Client: A tyrosine sits in a target loop, at the edge of a sheet rich in tyrosines and acidic side chains. The target is a DUF3244 domain-containing protein from Bacteroidaceae, and I have a helical minibinder for that site.

Target sequence: MKKVFLSIVLIFSMALTVKAEREGVFMRYYKYSDTETNNEVNRSLICIPVYVFYNSETRTVDIISEDESLNGEVYLYNFTGDIEGYSSSINTSFNILLDGCHIIRIEGDGWYAEGEIEV

Starting binder: NYGFDQMSNREKHRRIRRRLRRIARLIQAPPTEEGLAALEEDLRFLDAMLAYFAGRDLSEEQRRLMRHARLTRRNAEKAIERYRAALQ

Predicted structure:
């Protein structure tokens, strides 16, 4: 009785932790340089309200923009270098088809971002 | 002959990005003869551009753009083969 109850609690606890596997993907953000001006700023980080999440349970990548005025495109590359996903909108989702390292590239107006997802 | 020496870096990068976007869209589009011709032209453009930048000192932005272009070129080659098979 007590041993069976403890096992059920442990299994239930493990199931709860599995459901919390949505993770933020670290993205590096860059601004395109303008070589025609002296005011060019080479910064590796800028404030862009675009976020990438990976859920390993569903194998889903979500790209979310909190600024509805941002236009851009999203590329998902698998470990072989093949495009597994493309979207002409920043707000999008992809299902991961292959295991291995994937690259997310986001192209905006005057900026871009890159991140990696280990599957 | 695309005239890269007569362009600013801004113009070069803009033209490169435009071609990469078209390739990505064509990869997902249904095969057409017009789409195949566009992919073949874009592949020629990318080959010329990669040759132009070969052996030059590249900025970090240019290195990332060339990496993106090489990946996209690979995908363009695969797309061309799919288009040809579908159009027979």

Consultant: That tyrosine is the target's Y32. All structures and outcomes here come from computation, not measurement. We compare each mutant with the baseline, the best design so far. Replaced residues are the binder's, and the partners they touch are the target's.

Client: Take R21->K with N75->D. In helix 1, R21 forms a salt bridge with E73; in helix 3, N75 hydrogen-bonds to the G81 and I83 backbone.

Consultant: The modelled interaction gets much weaker, with no reliable pose. Aspartate may be repelled by the target's nearby D82.

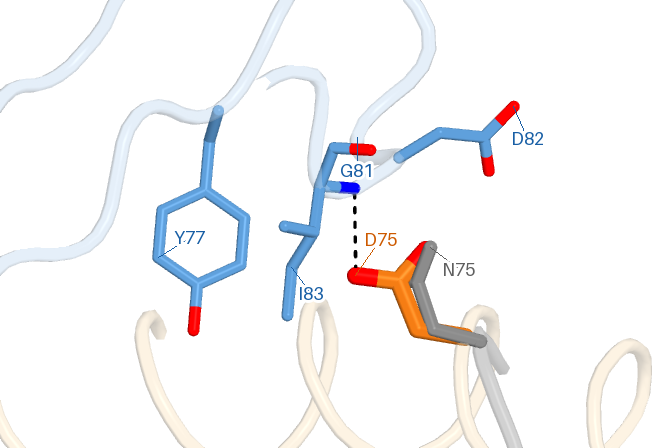
Binder replacement N75->D, old side chain gray and new orange, with target Y77, G81, D82 and I83 in blue. Each close-up shows one of several predicted models, with close polar atoms joined by dashes; only those that persist from model to model count as bonds in the text.

Client: What about R25->Y with K78->Y? R25 pairs with E73 and hydrogen-bonds to Y86, while K78 pairs with D82.

Consultant: That mutant is far inferior by the score and cannot be placed with confidence. Neutral tyrosines cannot form either salt bridge, which probably matters on this acidic surface.

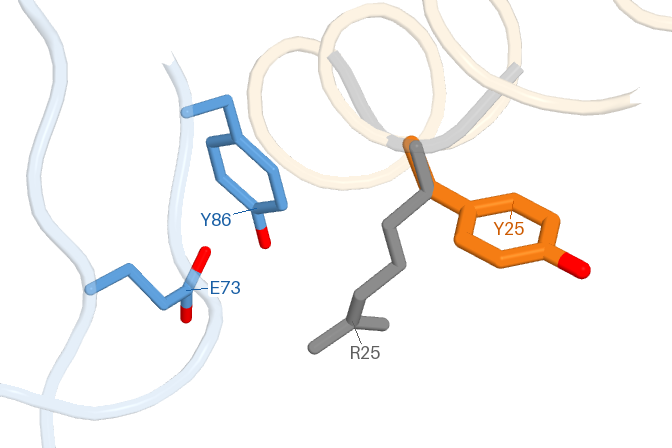
R25->Y laid onto the baseline pose, with target E73 and Y86.

Client: And R10->Y with R17->W? R10 grazes D34 through E36, and R17 rests against Y32.

Consultant: By the score, it is far inferior. Its placement is uncertain; lost positive charge or added bulk could be responsible.

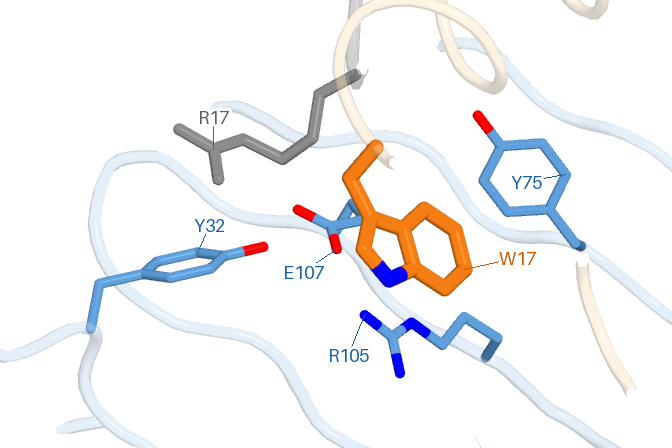
R17->W with target Y32, Y75, R105 and E107.

Client: Suppose R17->M comes with H68->L. Besides R17's contact with Y32, this involves H68, which lies against Y75 and hydrogen-bonds to Y77 and R105.

Consultant: The modelled interaction becomes far weaker, and no dependable pose emerges. The binder may miss the arginine's charge, the histidine's flat ring, or both.

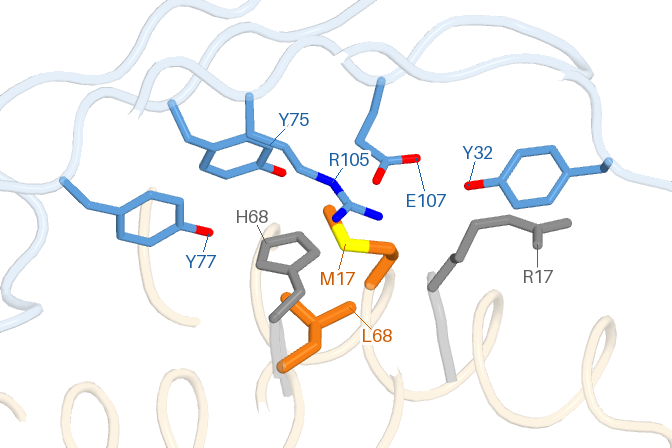
H68->L and R17->M with target Y32, Y75, Y77 and R105.

Client: How does N9->R with R21->K fare? N9 has no steady partner, and R21 pairs with E73.

Consultant: It is about level by the score, so the baseline stays. R9 reaches the T37 backbone, while K21 touches E73 without the salt bridge. This points to N75->D as the earlier problem, unless R9 is offsetting a cost of K21.

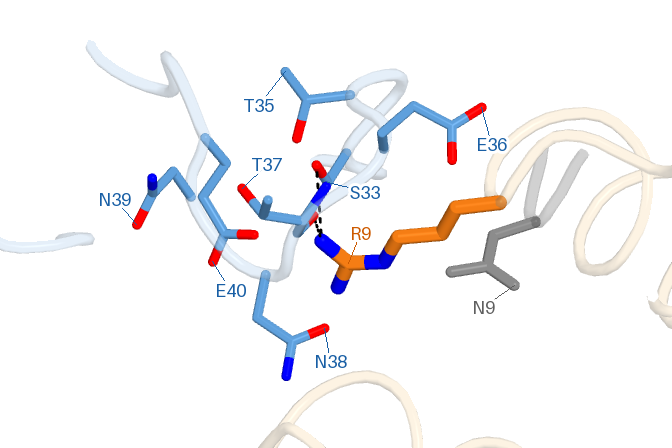
N9->R with target T35, E36, T37 and N38.

Client: Consider H68->D with L71->Y. H68 contacts Y75, Y77 and R105; L71 leans on Y77 and G81.

Consultant: The mutant is inferior by the score, with no trustworthy pose. Aspartate brings negative charge near the target's E107, and tyrosine may crowd its neighbors.

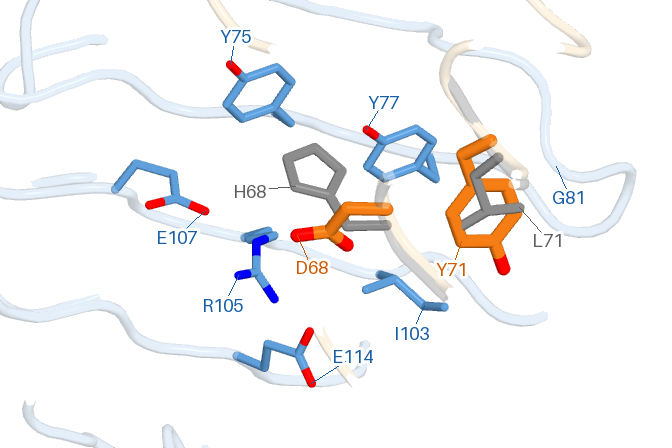
L71->Y and H68->D laid onto the baseline pose, with target Y75, Y77, R105 and E107.

Client: What of R10->G with E61->L? R10 brushes the acidic loop, while E61 sits against Y32 and hydrogen-bonds to S33.

Consultant: The modelled interaction is essentially unchanged, and neither replacement is kept. G10 skims S33 and D34. L61 nestles against Y32, N38 and Y112, perhaps making up for the lost hydrogen bonds. Binder R64 also trades its Y112 hydrogen bond for a salt bridge with E114, and nears the target's like-charged R28.

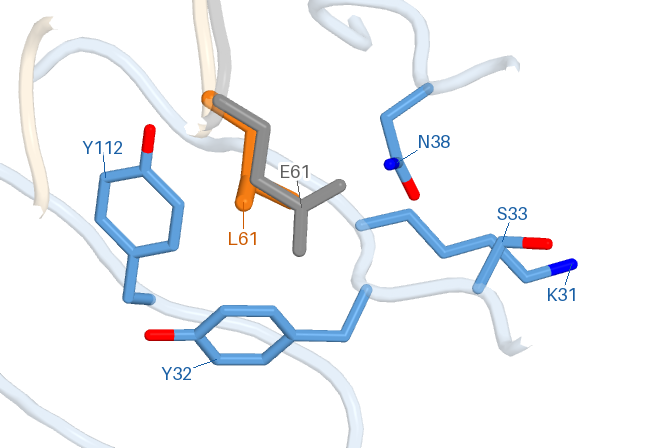
E61->L with target Y32, S33, N38 and Y112.

Client: And R64->I with L71->I? R64 touches Y30 and hydrogen-bonds to Y112; L71 touches Y77 and G81.

Consultant: Here the modelled interaction gets weaker, and the pose is unresolved. Isoleucine's side chain cannot hydrogen-bond, and its branching near the backbone may suit this helix poorly.

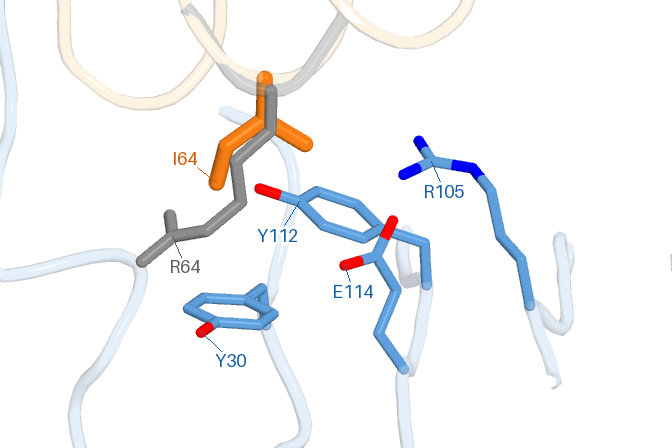
R64->I with target Y30, R105, Y112 and E114.

Client: What happens with R21->H and N75->Q, at the E73 salt bridge and the bonds to the G81 and I83 backbone?

Consultant: The result is far inferior by the score and lacks a convincing pose. Histidine is mostly neutral, and glutamine may be too long for those backbone bonds.

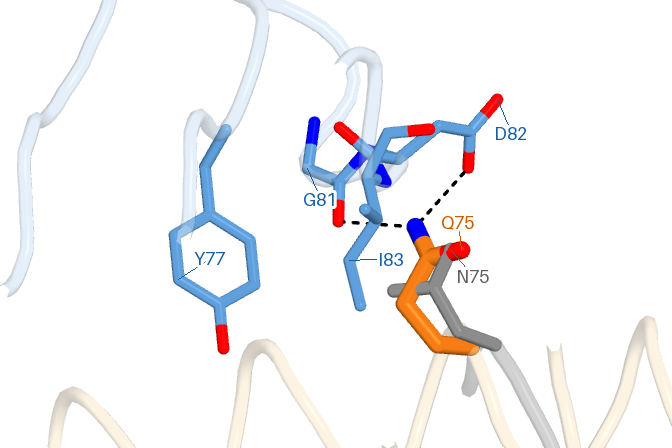
N75->Q with target Y77, G81, D82 and I83.

Client: How about A24->V with R25->D? A24 tucks against Y75 and Y86, and R25 contacts E73 and Y86.

Consultant: A weaker modelled interaction results, with no settled pose. Valine may be too bulky there, and aspartate probably repels the target's E73.

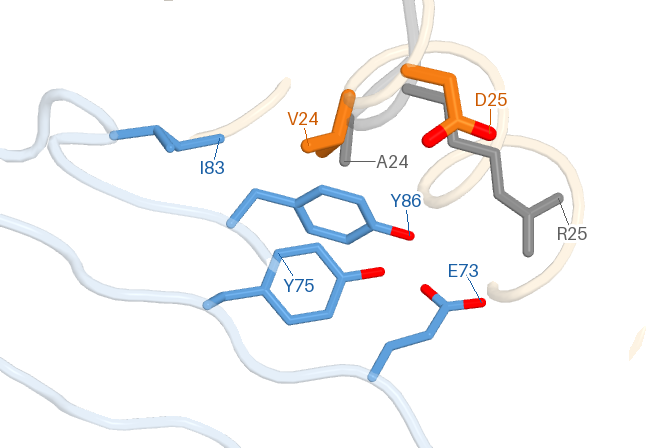
A24->V and R25->D with target E73, Y75, I83 and Y86.

Client: Take P30->E with R64->N. P30 lies in a loop with no steady partner; R64 contacts Y30 and Y112.

Consultant: This mutant is far superior by the score, and both replacements enter the baseline. The pose shifts, and N64 hydrogen-bonds to Y32, R105 and Y112, although binder R25 loses its hydrogen bond to Y86. A short, neutral amide plausibly fits beside the target's R105 better than arginine does. E30 makes no lasting contact, but its contribution cannot be separated.

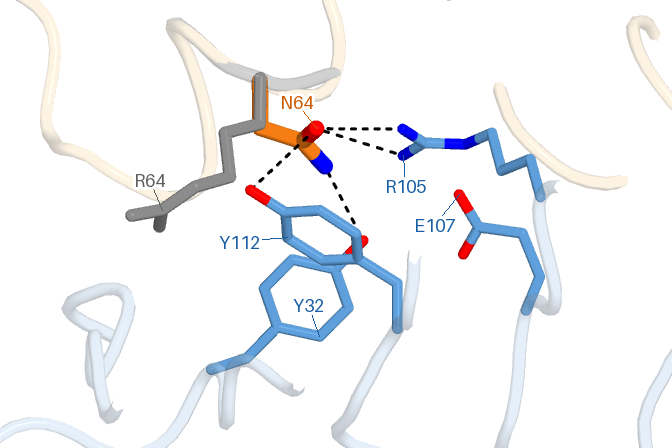
R64->N with target Y32, R105 and Y112, the old binder laid onto the new pose.

Client: From there, what do E60->K and N64->K do? E60 has no regular partner, and N64 bonds to Y32, R105 and Y112.

Consultant: They make the modelled interaction much weaker. The binder sits differently, and neither lysine holds a target contact, possibly because the asparagine's network is gone.

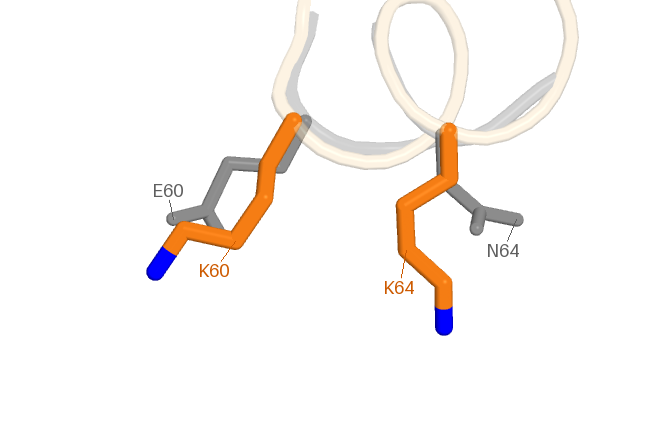
N64->K and E60->K, the old binder laid onto the new pose.

Client: And R21->Y with H68->E? R21 still pairs with E73, and H68 meets Y75, Y77 and R105.

Consultant: It is far inferior by the score, and its pose is unreliable. Removing a positive charge while adding a negative one likely suits this acidic sheet badly.

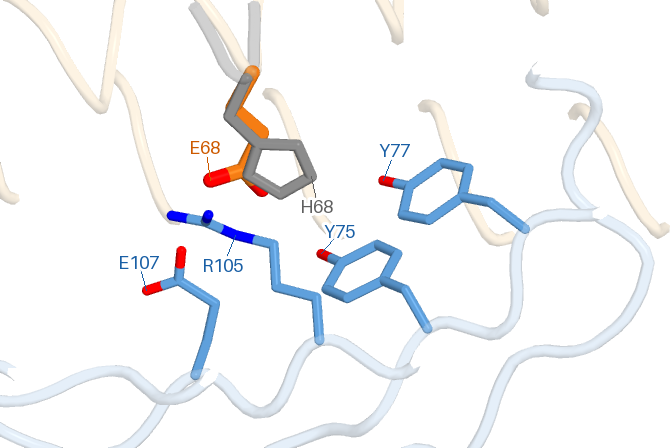
H68->E laid onto the baseline pose, with target Y75, Y77, R105 and E107.

Client: Suppose N64->R accompanies H68->D. Both old residues hydrogen-bond to R105 and to target tyrosines.

Consultant: The modelled interaction gets far weaker. In a different pose, R64 has no steady partner and D68 touches F79. Both replacements plausibly disturb the fit around the target's R105.

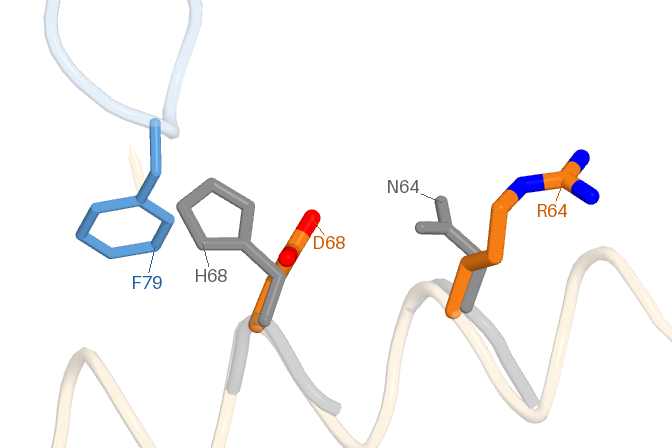
H68->D and N64->R with target F79, the old binder laid onto the new pose.

Client: What about H68->F with L71->K? H68 hydrogen-bonds to Y77 and R105, and L71 rests on Y77 and G81.

Consultant: The modelled interaction gets much stronger, making this the baseline. F68 lies against R105 and E107, while K71 keeps the Y77 contact and adds a salt bridge with E114. The pose shifts, bringing binder S8 and R10 onto the Y32 loop, though binder N64 loses its R105 bond and binder R67 its E114 bridge. Phenylalanine may preserve a useful flat ring that leucine and the acids lack, and lysine offers a greasy stem with a charged tip. Neither can take sole credit.

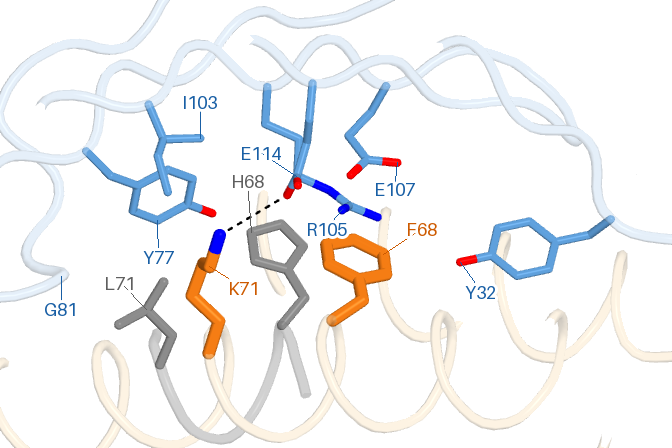
H68->F and L71->K with target Y77, R105, E107 and E114.

Client: How does H13->R with D42->S fare? H13 touches Y32 and G110 and hydrogen-bonds to E107; D42, in helix 2, has no steady partner.

Consultant: By the score, that mutant is far inferior. R13 keeps Y32 but turns to S33 and D34, and binder S8 and R10 lose their new loop contacts. Arginine may displace them, and hydrogen bonds gained elsewhere apparently do not compensate. Contacts say nothing about S42's role.

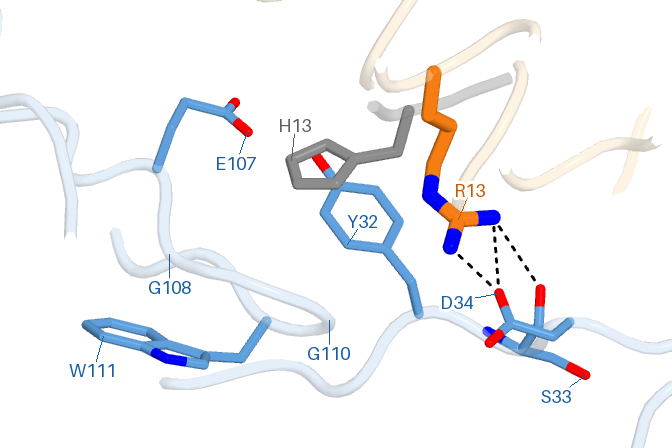
H13->R with target Y32, S33, D34 and E107.

Client: And M49->L with R74->H? M49 makes no steady target contact, while R74 bonds to the T80 backbone and pairs with D82.

Consultant: The modelled interaction is much weaker, with no credible pose. Histidine probably lacks the reach and charge for that loop, though L49 might also alter the binder's own packing.

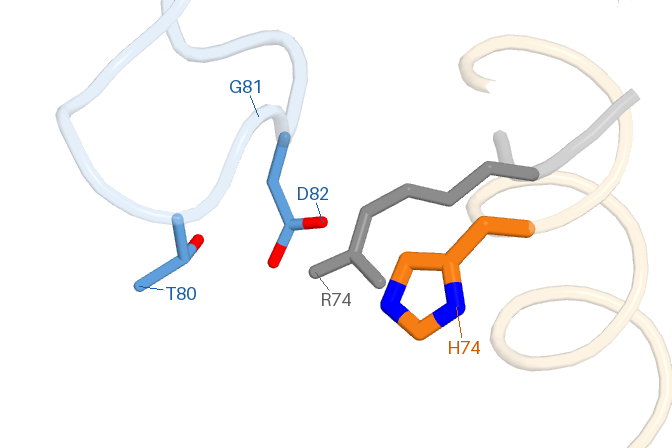
R74->H laid onto the baseline pose, with target T80, G81 and D82.

Client: Which design comes out best, and what does this target want?

Consultant: The best carries P30->E, R64->N, H68->F and L71->K. It is far superior to the start by the score, and its interface is confidently predicted.

Final binder: NYGFDQMSNREKHRRIRRRLRRIARLIQAEPTEEGLAALEEDLRFLDAMLAYFAGRDLSEEQRNLMRFARKTRRNAEKAIERYRAALQ

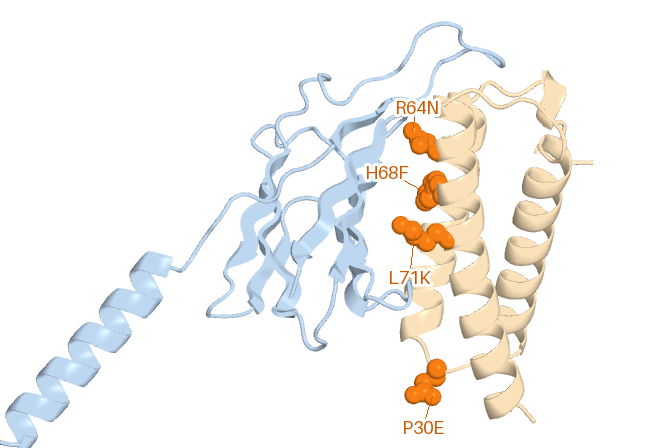
The final complex, target pale blue and binder pale orange, with side chains that differ from the start as orange spheres.

Consultant: The predictions favor positive side chains facing the target's acids: binder R10 at D34 and D109, R17 and R21 at E73, K71 at E114, and R74 and K78 at D82. They favor short amides at binder positions 64 and 75, bonding to Y112 and to the G81 and I83 backbone respectively. Rings suit binder positions 68, against R105 and E107, and 13, against Y32, while small A24 fits against Y75 and Y86.

They disfavor mutants with acids at binder positions 25, 68 or 75, long basic residues at 13 or 64, or rings replacing the arginines and lysines that face acids. Because the replacements come in pairs, each single-position preference remains an inference.